# A nanobody against a PilZ domain-containing protein

The target is a PilZ domain-containing protein from Pseudomonadota: MPAAKVASYVRRQPRWECDVEVVVEDDCGRELMGRVANMSDGGFMAECEEKVRLGSIVEVRVPGRGRLRAEVRWVLGWRFGAMILSETPEG

The starting nanobody, numbered sequentially along the chain like the target: QVQLVESGGGSVQAGGSLRLSCAASGRTSSIFALAWFRQAPGKERENVAVIFTDDGRTYYAESVKGRFTISRDNAKNTVYLQMNSLKPEDTAVYYCAALALRSGSYYPWDLDEYWGQGTQVTVSS

Predicted starting complex, target first:
């Protein structure tokens, strides 16, 4: 069995639209208000009141899910896309 | 594939106005943002304005707020940048850009970027 079957399983998790208010802790430790607008198991697209730094690591507190540690992969205005590195569930 | 063609650049005196246009063609349905960037000699390219296609909201760099306006004509697949109260520091090559979510990707960081060839704006004192 090629490793592609495991990768295919991951590729079957679709992106979904959402509208979830979050707290974004930037790489300087500032807590900023944000909103997640699109999410998958591996990443998300979000908005933030202040620009986050491209390539930085942010922590996002998502109500009902926990804390997501994520790397900012693109920035366009107040929107950014990020890759989830780890997750600490609520609780 | 998306093609972008800018027009409307030129030379103008400080305090003047210009309107840039960018016509988009091809597979435009996957575009989630249209933007203007600029690059002055010896400087890095910087985002000037963005319009998002899902809700029509706009973003402006602080240096251009109140002077520049981005707008879109969906019927013509065209985005505009109205530039008023121009200053010599606005002198740059202006680029239209389109950002699309990559087809088949489950990851929101996986983008296709499309760029025009640029149009020169020169603002003299």
């Amino acid at each position: 069995m090629p490793a592609a079957k495991v990768a295919s399983y991951v590729r079957r998790q679709p992106r979904w639209e959402c509208d979830v208010e979050v707290v974004v802790e930037d790489d300087c430790g500032r807590e900023l208000m944000g909103r997640v607008a699109n999410m998958s198991d591996g990443g998300f697209m979000a908005e933030c009141e202040e620009k986050v730094r491209l390539g930085s690591i942010v922590e996002v507190r998502v109500p009902g899910r926990g804390r997501l540690r994520a790397e900012v992969r693109w920035v366009l205005g107040w929107r950014f896309g990020a890759m989830i590195l780890s997750e600490t569930p609520e609780g | 594939q998306v093609q972008l063609v800018e027009s409307g650049g030129g030379s103008v005196q400080a305090g003047g106005s210009l309107r840039l246009s960018c016509a988009a063609s091809g597979r435009t349905s996957s575009i989630f943002a249209l933007a203007w960037f600029r690059q002055a000699p010896g400087k890095e390219r910087e985002n000037v304005a963005v319009i998002f296609t899902d809700d029509g909201r706009t973003y402006y760099a602080e240096s251009v707020k109140g002077r520049f306006t981005i707008s879109r004509d969906n019927a013509k697949n065209t985005v505009y940048l109205q530039m008023n109260s121009l200053k010599p520091e606005d002198t740059a090559v202006y680029y239209c850009a389109a950002l699309a979510l990559r087809s088949g990707s489950y990851y929101p960081w996986d983008l296709d970027e499309y760029w025009g060839q640029g149009t020169q704006v020169t603002v003299s004192s």

The structures and effects described here come from a structural model and, however plausible, have not been checked by experiment.

## The CDR2 face

We begin with F52V and R57K, and predicted binding is reduced. In the binder's CDR2, Phe52 lies against the target's Leu76, Trp78 and Arg79, while Arg57 forms a salt bridge with target Glu47. The variant cannot be placed reliably, so we can only suspect that valine is too small to replace the ring.

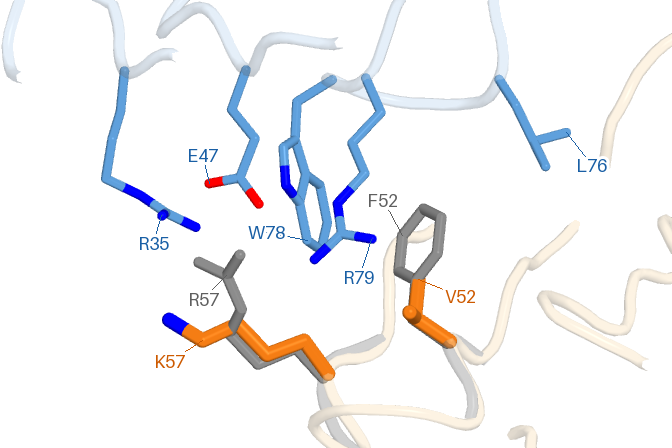
F52V and R57K laid onto the parent pose near target Glu47, Leu76, Trp78 and Arg79, with old side chains gray, new ones orange and target residues blue. These views use one predicted model apiece and draw its polar contacts as dashes; the description keeps to bonds found in a majority of the models.

Trial 2 combines R57F with S105Y and leaves predicted binding essentially unchanged. Binder Arg57 pairs with target Glu47, but also sits near the like charges of target Arg35 and Arg79. Phenylalanine gives up both attraction and repulsion to rest against Arg79, perhaps an even trade. Binder Asp54 loses its salt bridge to Arg79, and the new Tyr105 only grazes target Arg11.

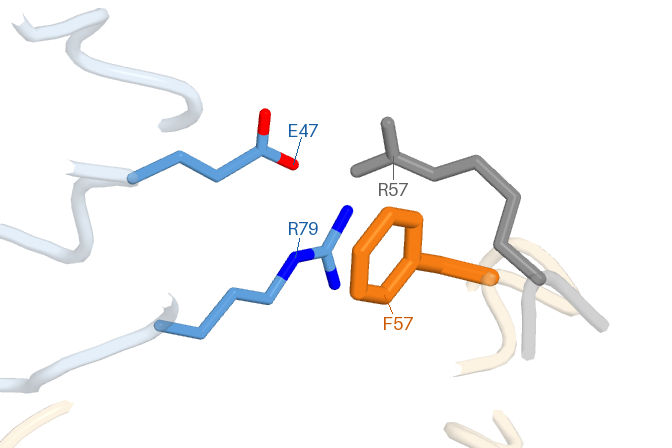
R57F near target Glu47 and Arg79, with the old binder laid onto the new pose.

With Y59K and L111W, the nanobody is predicted to bind more weakly. Its Tyr59 normally covers target Gly77 and Trp78, and its Leu111 meets target Trp74. The new charge or the added bulk could be responsible, but no dependable pose emerges to tell us.

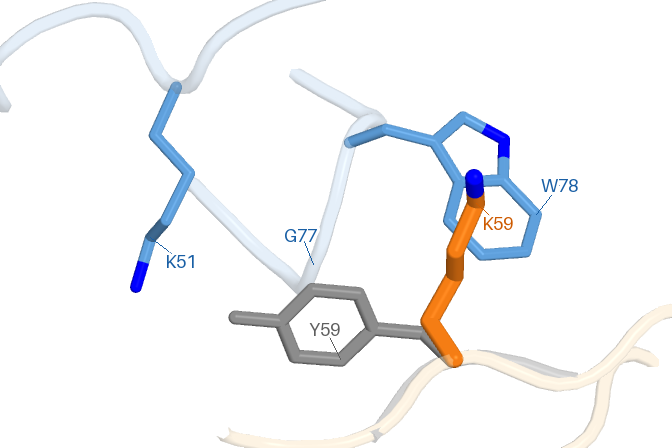
Y59K laid onto the parent pose beside target Lys51, Gly77 and Trp78.

For F32V with Y59W, predicted binding is about the same. The binder's tryptophan covers target Gly77 and Trp78 just as tyrosine does. In CDR1, valine loses the contact Phe32 has with target Trp74, but binder Leu99 now reaches that ring and may compensate.

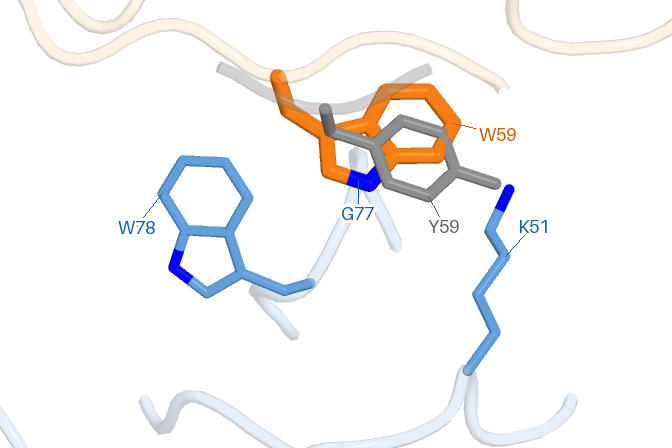
Y59W beside target Lys51, Gly77 and Trp78.

Trial 5 brings T58N and Y59I, and predicted binding is weaker. Binder Thr58 only brushes target Trp78, so losing the broader contact of Tyr59 seems the likelier cause. The variant's placement is too uncertain to confirm this.

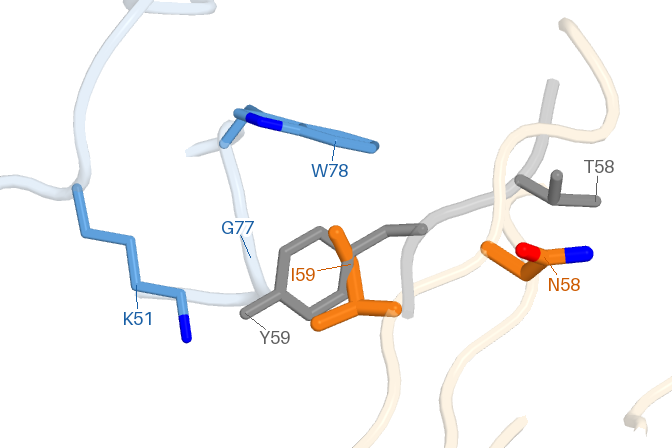
T58N and Y59I near target Lys51, Gly77 and Trp78.

F52W and Y59P together make no appreciable difference to predicted binding. Binder Trp52 keeps target Leu76 and Arg79 and trades Trp78 for Trp74. Pro59 retains Trp78 but loses Gly77, while binder Ala35 and Leu99 gain contacts with Leu76 and Trp74, respectively. So position 59 need not be aromatic, at least in this pairing. The starting nanobody remains the parent sequence.

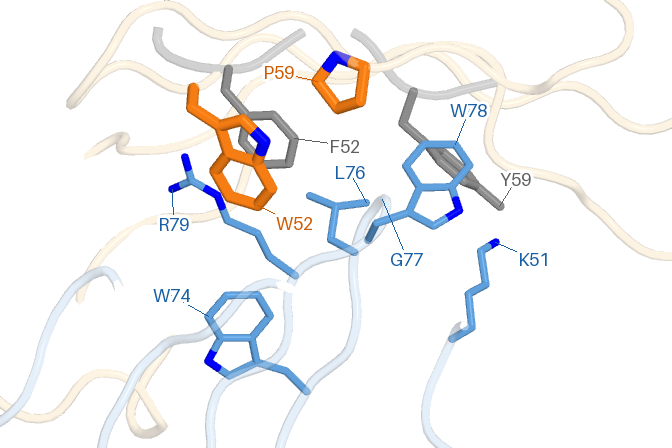
F52W and Y59P around target Trp74, Leu76, Gly77, Trp78 and Arg79.

## CDR3 and the surface around target Trp74

In trial 7, F32M and L111P, predicted binding is greatly improved. Both binder positions touch target Trp74 before and after. Binder Leu99 now joins them, and Trp109 gains target Gly81 while losing Arg73. Proline may steady CDR3, and flexible methionine may fit more easily beside Trp74, but we cannot separate their effects. Both mutations enter the parent sequence.

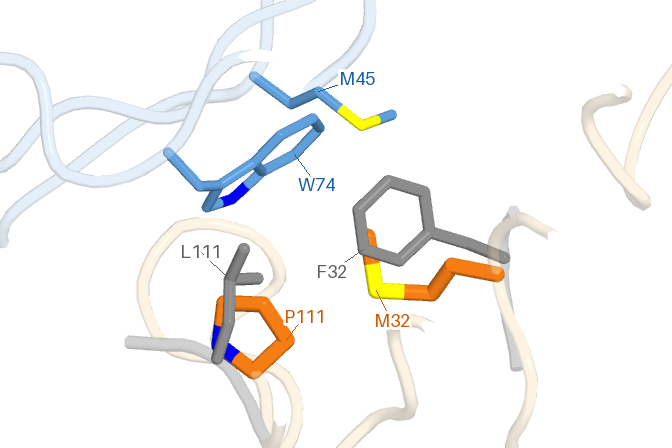
F32M and L111P near target Met45 and Trp74, with the old binder laid onto the new pose.

Next come L99K and P108E, which reduce predicted binding. Binder Leu99 contacts target Trp74 and Leu76, and lysine holds neither. Binder Pro108 rests on target Met45 and makes a backbone hydrogen bond to Trp74; glutamate instead forms a salt bridge with Arg73. The pose moves, and binder Met32 and Phe37 lose their contacts too. The new charge pair apparently cannot repay so much lost hydrophobic contact.

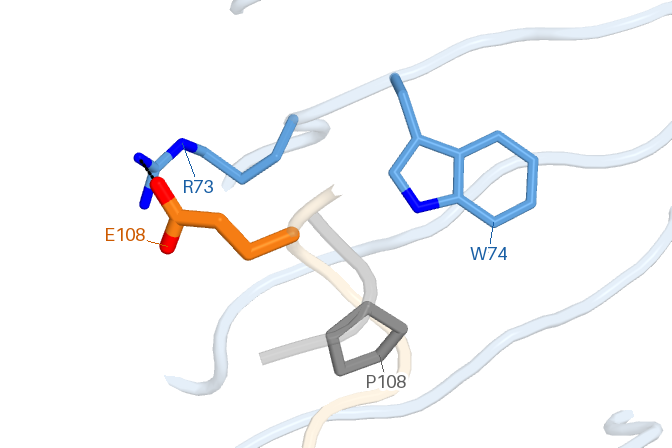
P108E near target Arg73 and Trp74, with the old binder laid onto the new pose.

The variant carrying D54L and D110E is predicted to bind more weakly than the parent sequence. Leucine removes binder Asp54's salt bridge with target Arg79 and hardly reaches Glu17 and Met45. In CDR3, Glu110 preserves Asp110's salt bridge with target Arg73. Since trial 2 tolerates losing the Arg79 bridge, that loss alone is an incomplete explanation.

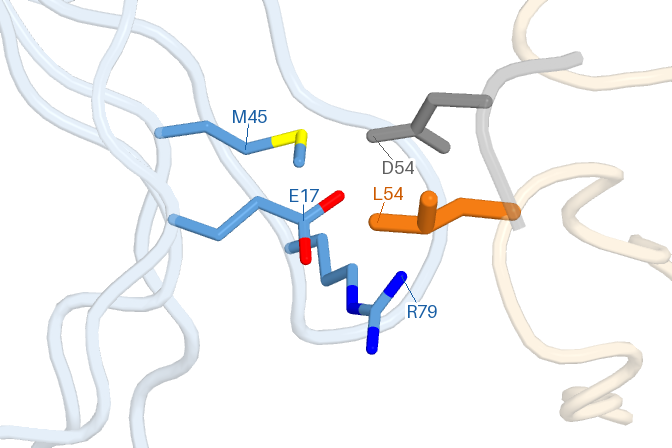
D54L near target Glu17, Met45 and Arg79.

Trial 10 pairs D55Q with W109N, and predicted binding is weaker. Binder Trp109 hydrogen-bonds to target Ser40 and spreads over Gly42 to Phe44 and Gly81 to Met83, where the glycines plausibly leave room for a broad ring. Asparagine keeps only Gly43, Ala82 and Met83. Binder Gln55 also gives up Asp55's salt bridge to target Arg79, and Asp110 loses its bridge to Arg73.

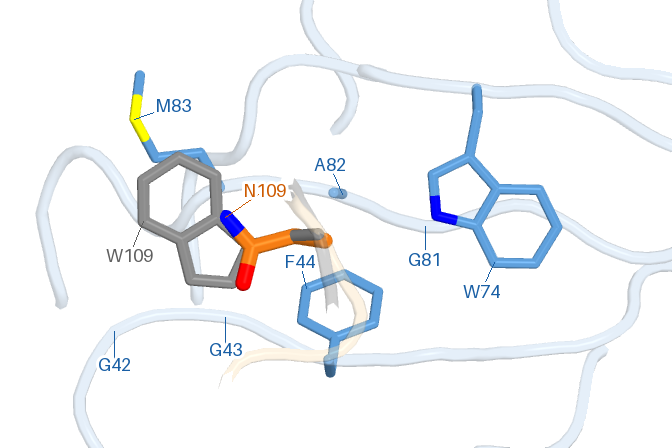
W109N beside target Gly42, Gly43, Phe44, Gly81, Ala82 and Met83.

With D54E and D110T, predicted binding is sharply reduced. Binder Glu54 pairs with target Arg15 instead of Arg79, but comes close to negatively charged Glu17. Binder Thr110 has no lasting contact to replace the salt bridge with target Arg73. Both changes may worsen the match of charges.

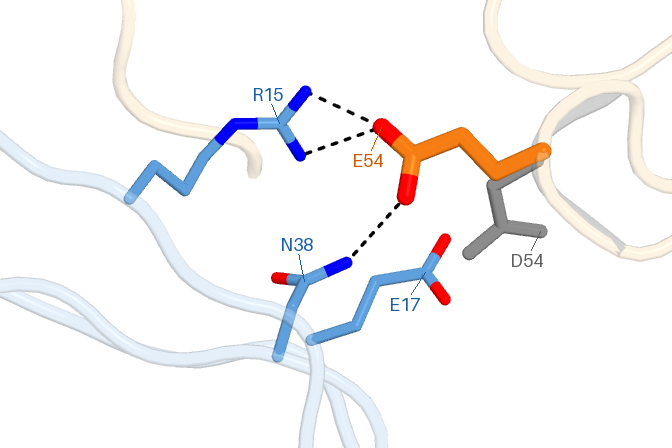
D54E near target Arg15, Glu17 and Asn38, with the old binder laid onto the new pose.

L99H with W109F gives much weaker predicted binding. Histidine puts a more polar group where binder Leu99 meets target Trp74 and Leu76. Phenylalanine is smaller than Trp109 and cannot make its side-chain hydrogen bond. These are chemical inferences, since the model finds no convincing placement.

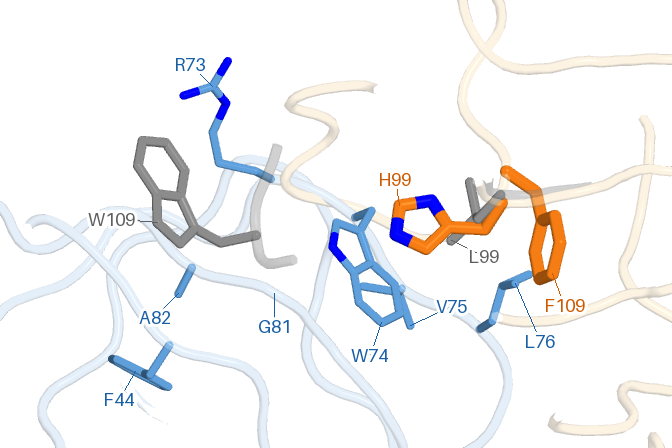
L99H and W109F laid onto the parent pose near target Phe44, Trp74, Leu76, Gly81 and Ala82.

## The loops around target Trp74 to Arg79

In trial 13, R57Y and Y106D, the nanobody is predicted to bind more tightly. Binder Tyr57 trades arginine's mixed charge interactions for contact with target Arg79 and a hydrogen bond to the backbone of Trp78, a bond not seen with phenylalanine in trial 2. Binder position 106 stays marginal, moving from target Ser40 toward Pro14 and Arg15.

As the pose adjusts, the binder's framework Asn47 bonds to the backbone of target Gly77, Phe52 reaches Trp74, and Asp54 loses its bridge to Arg79. The contacts point toward Tyr57, although no variant isolates it. Both mutations pass into the parent sequence.

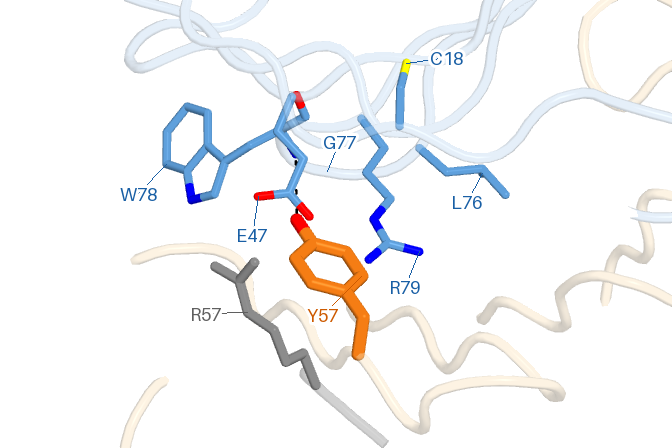
R57Y near target Glu47, Gly77, Trp78 and Arg79.

For M32Y with F52Y, predicted binding is reduced. Binder Tyr32 keeps methionine's contact with target Trp74. Tyr52 hydrogen-bonds to the backbone of target Leu76 and still meets Arg79, but in the shifted pose it loses phenylalanine's packing against Trp74 and Leu76. Satisfying the hydroxyl may draw the ring off that hydrophobic surface.

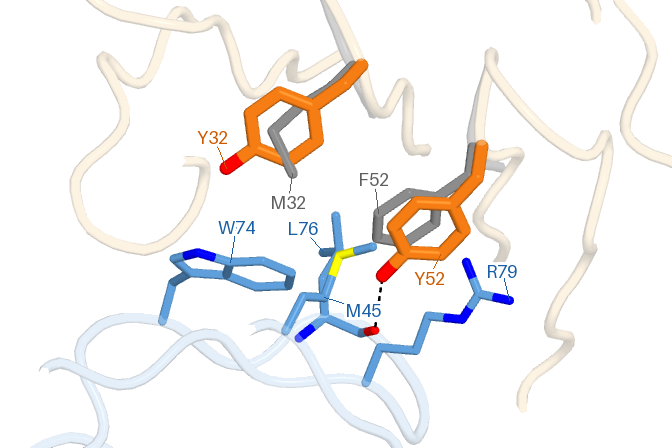
M32Y and F52Y around target Met45, Trp74, Leu76 and Arg79.

Trial 15 combines F52Y with G104S, and predicted binding is weaker. Binder Tyr52 makes the same exchange, while position 104 holds no lasting target contact as either residue. The binder repositions and regains the Asp54 bridge to target Arg79, but Tyr57 loses both its interactions and Trp109 its bond to target Ser40.

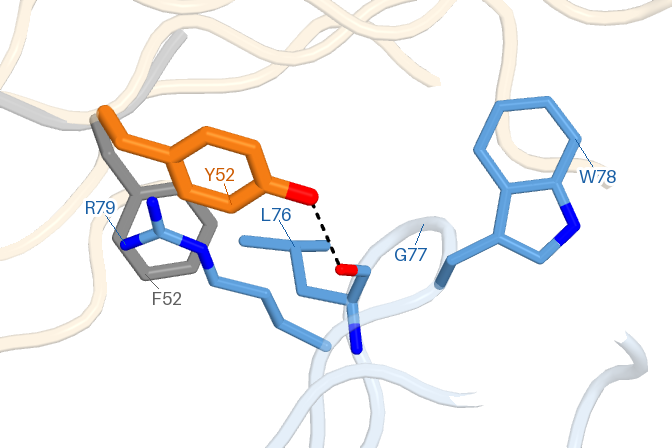
F52Y near target Leu76, Gly77, Trp78 and Arg79, with the old binder laid onto the new pose.

L99S and D110N leave the nanobody predicted to bind far more weakly. Binder Ser99 scarcely reaches target Leu76 and loses Trp74, while neutral Asn110 cannot form the salt bridge with target Arg73. The pose shifts, plausibly because two neighbouring supports go at once.

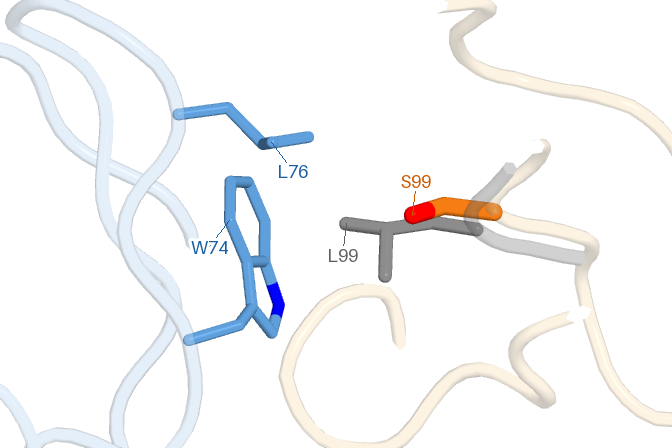
L99S beside target Trp74 and Leu76.

Now we take M32Y with G104S, and predicted binding is improved. In an altered pose, binder Tyr32 leaves target Trp74 for Arg15, whose charged group can sit well against an aromatic ring. Ser104 makes no lasting contact, so any contribution is probably indirect. Each mutation fares worse when paired with F52Y, which implicates Tyr52 in trials 14 and 15. This variant becomes the parent sequence.

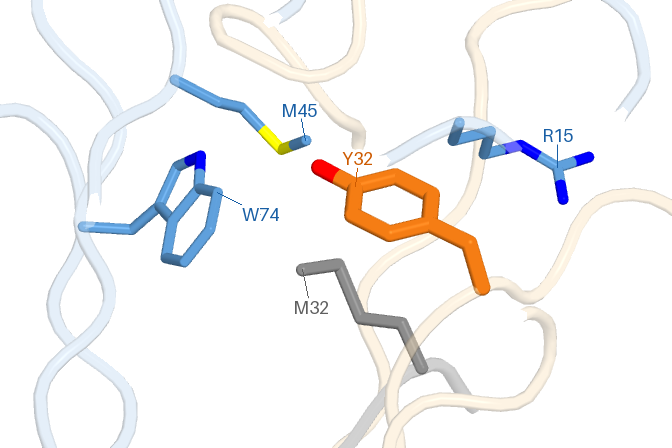
M32Y near target Arg15, Met45 and Trp74.

With F52Y and Y57R, predicted binding is greatly reduced. Binder Tyr52 bonds to the backbone of target Leu76 and Trp78 but again loses its packing against Trp74 and Leu76. Binder Arg57 restores the bridge to target Glu47, along with the unfavorable closeness to Arg35 and Arg79. The pose moves, and binder Asn47 loses its bond to target Gly77. The added polar contacts apparently do not cover these costs.

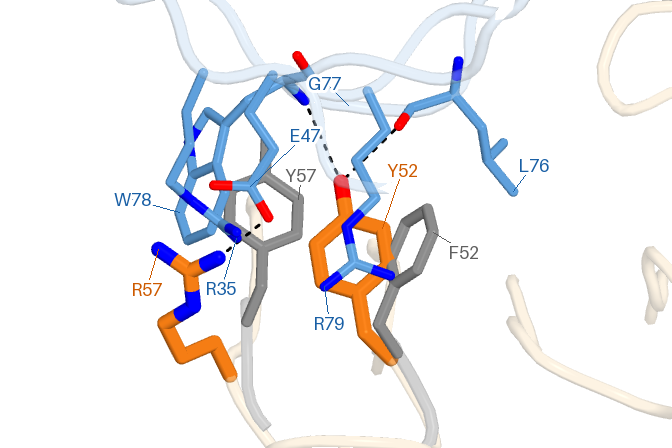
F52Y and Y57R near target Arg35, Glu47, Leu76, Trp78 and Arg79, with the old binder laid onto the new pose.

Trial 19 introduces T53D and Y59A, and predicted binding is weaker. In this parent sequence, binder Tyr59 hydrogen-bonds to target Lys51 and covers Lys51, Gly77 and Trp78; alanine retains only Trp78. Binder Asp53 loses threonine's faint contact with target Arg15, and Tyr107 leaves target Ser40. The smaller footprint probably contributes.

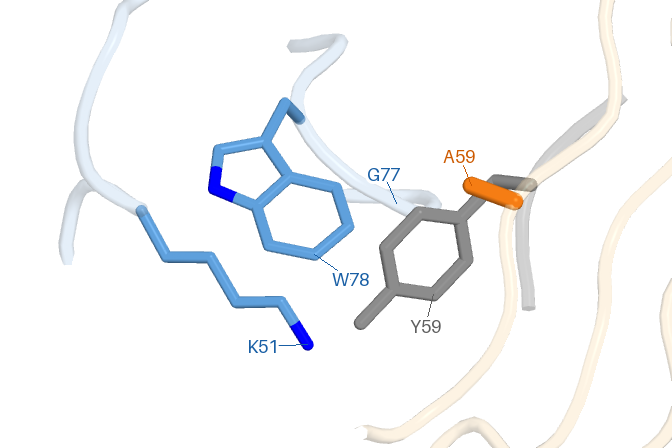
Y59A beside target Lys51, Gly77 and Trp78.

## The interface as a whole

The best design comes from trial 17 and differs from the start by F32Y, R57Y, G104S, Y106D and L111P. It has a confidently modelled interface and is predicted to bind much more tightly than the starting nanobody.

Its sequence is: QVQLVESGGGSVQAGGSLRLSCAASGRTSSIYALAWFRQAPGKERENVAVIFTDDGYTYYAESVKGRFTISRDNAKNTVYLQMNSLKPEDTAVYYCAALALRSSSDYPWDPDEYWGQGTQVTVSS

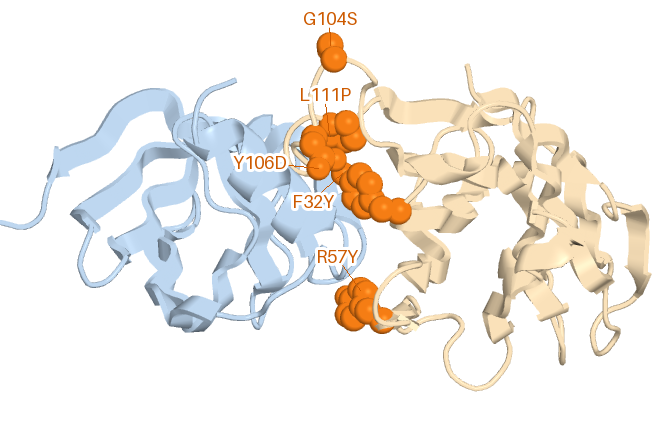
The final complex, with the target pale blue, the binder pale orange and the side chains that differ from the start as orange spheres.

So what does this target want? The predictions favor hydrophobic cover over its Trp74 and Leu76, supplied by binder Phe37, Val50, Phe52, Leu99 and Pro111. Beside these, they favor binder Pro108 against target Met45 and a broad tryptophan at 109 over the glycine-rich patch.

Around that core, they favor binder tyrosines at 32 against target Arg15, at 57 against Arg79 and the Trp78 backbone, and at 59 against Lys51, Gly77 and Trp78, although 59 tolerates some substitution. Binder Asn47 bonds to the target's Gly77 backbone, and Asp54 and Asp55 pair with target Arg15 and Arg79. An acid at binder position 110 also looks worth keeping, though its bridge to target Arg73 is not a clear feature of the final pose.

With the caution that every mutation comes in a pair, the predictions argue against tyrosine at binder position 52, arginine at 57, polar or charged residues at 99, and smaller side chains at 109. Here an extra hydrogen bond or salt bridge seems a poor trade whenever it costs hydrophobic contact with target Trp74 and Leu76.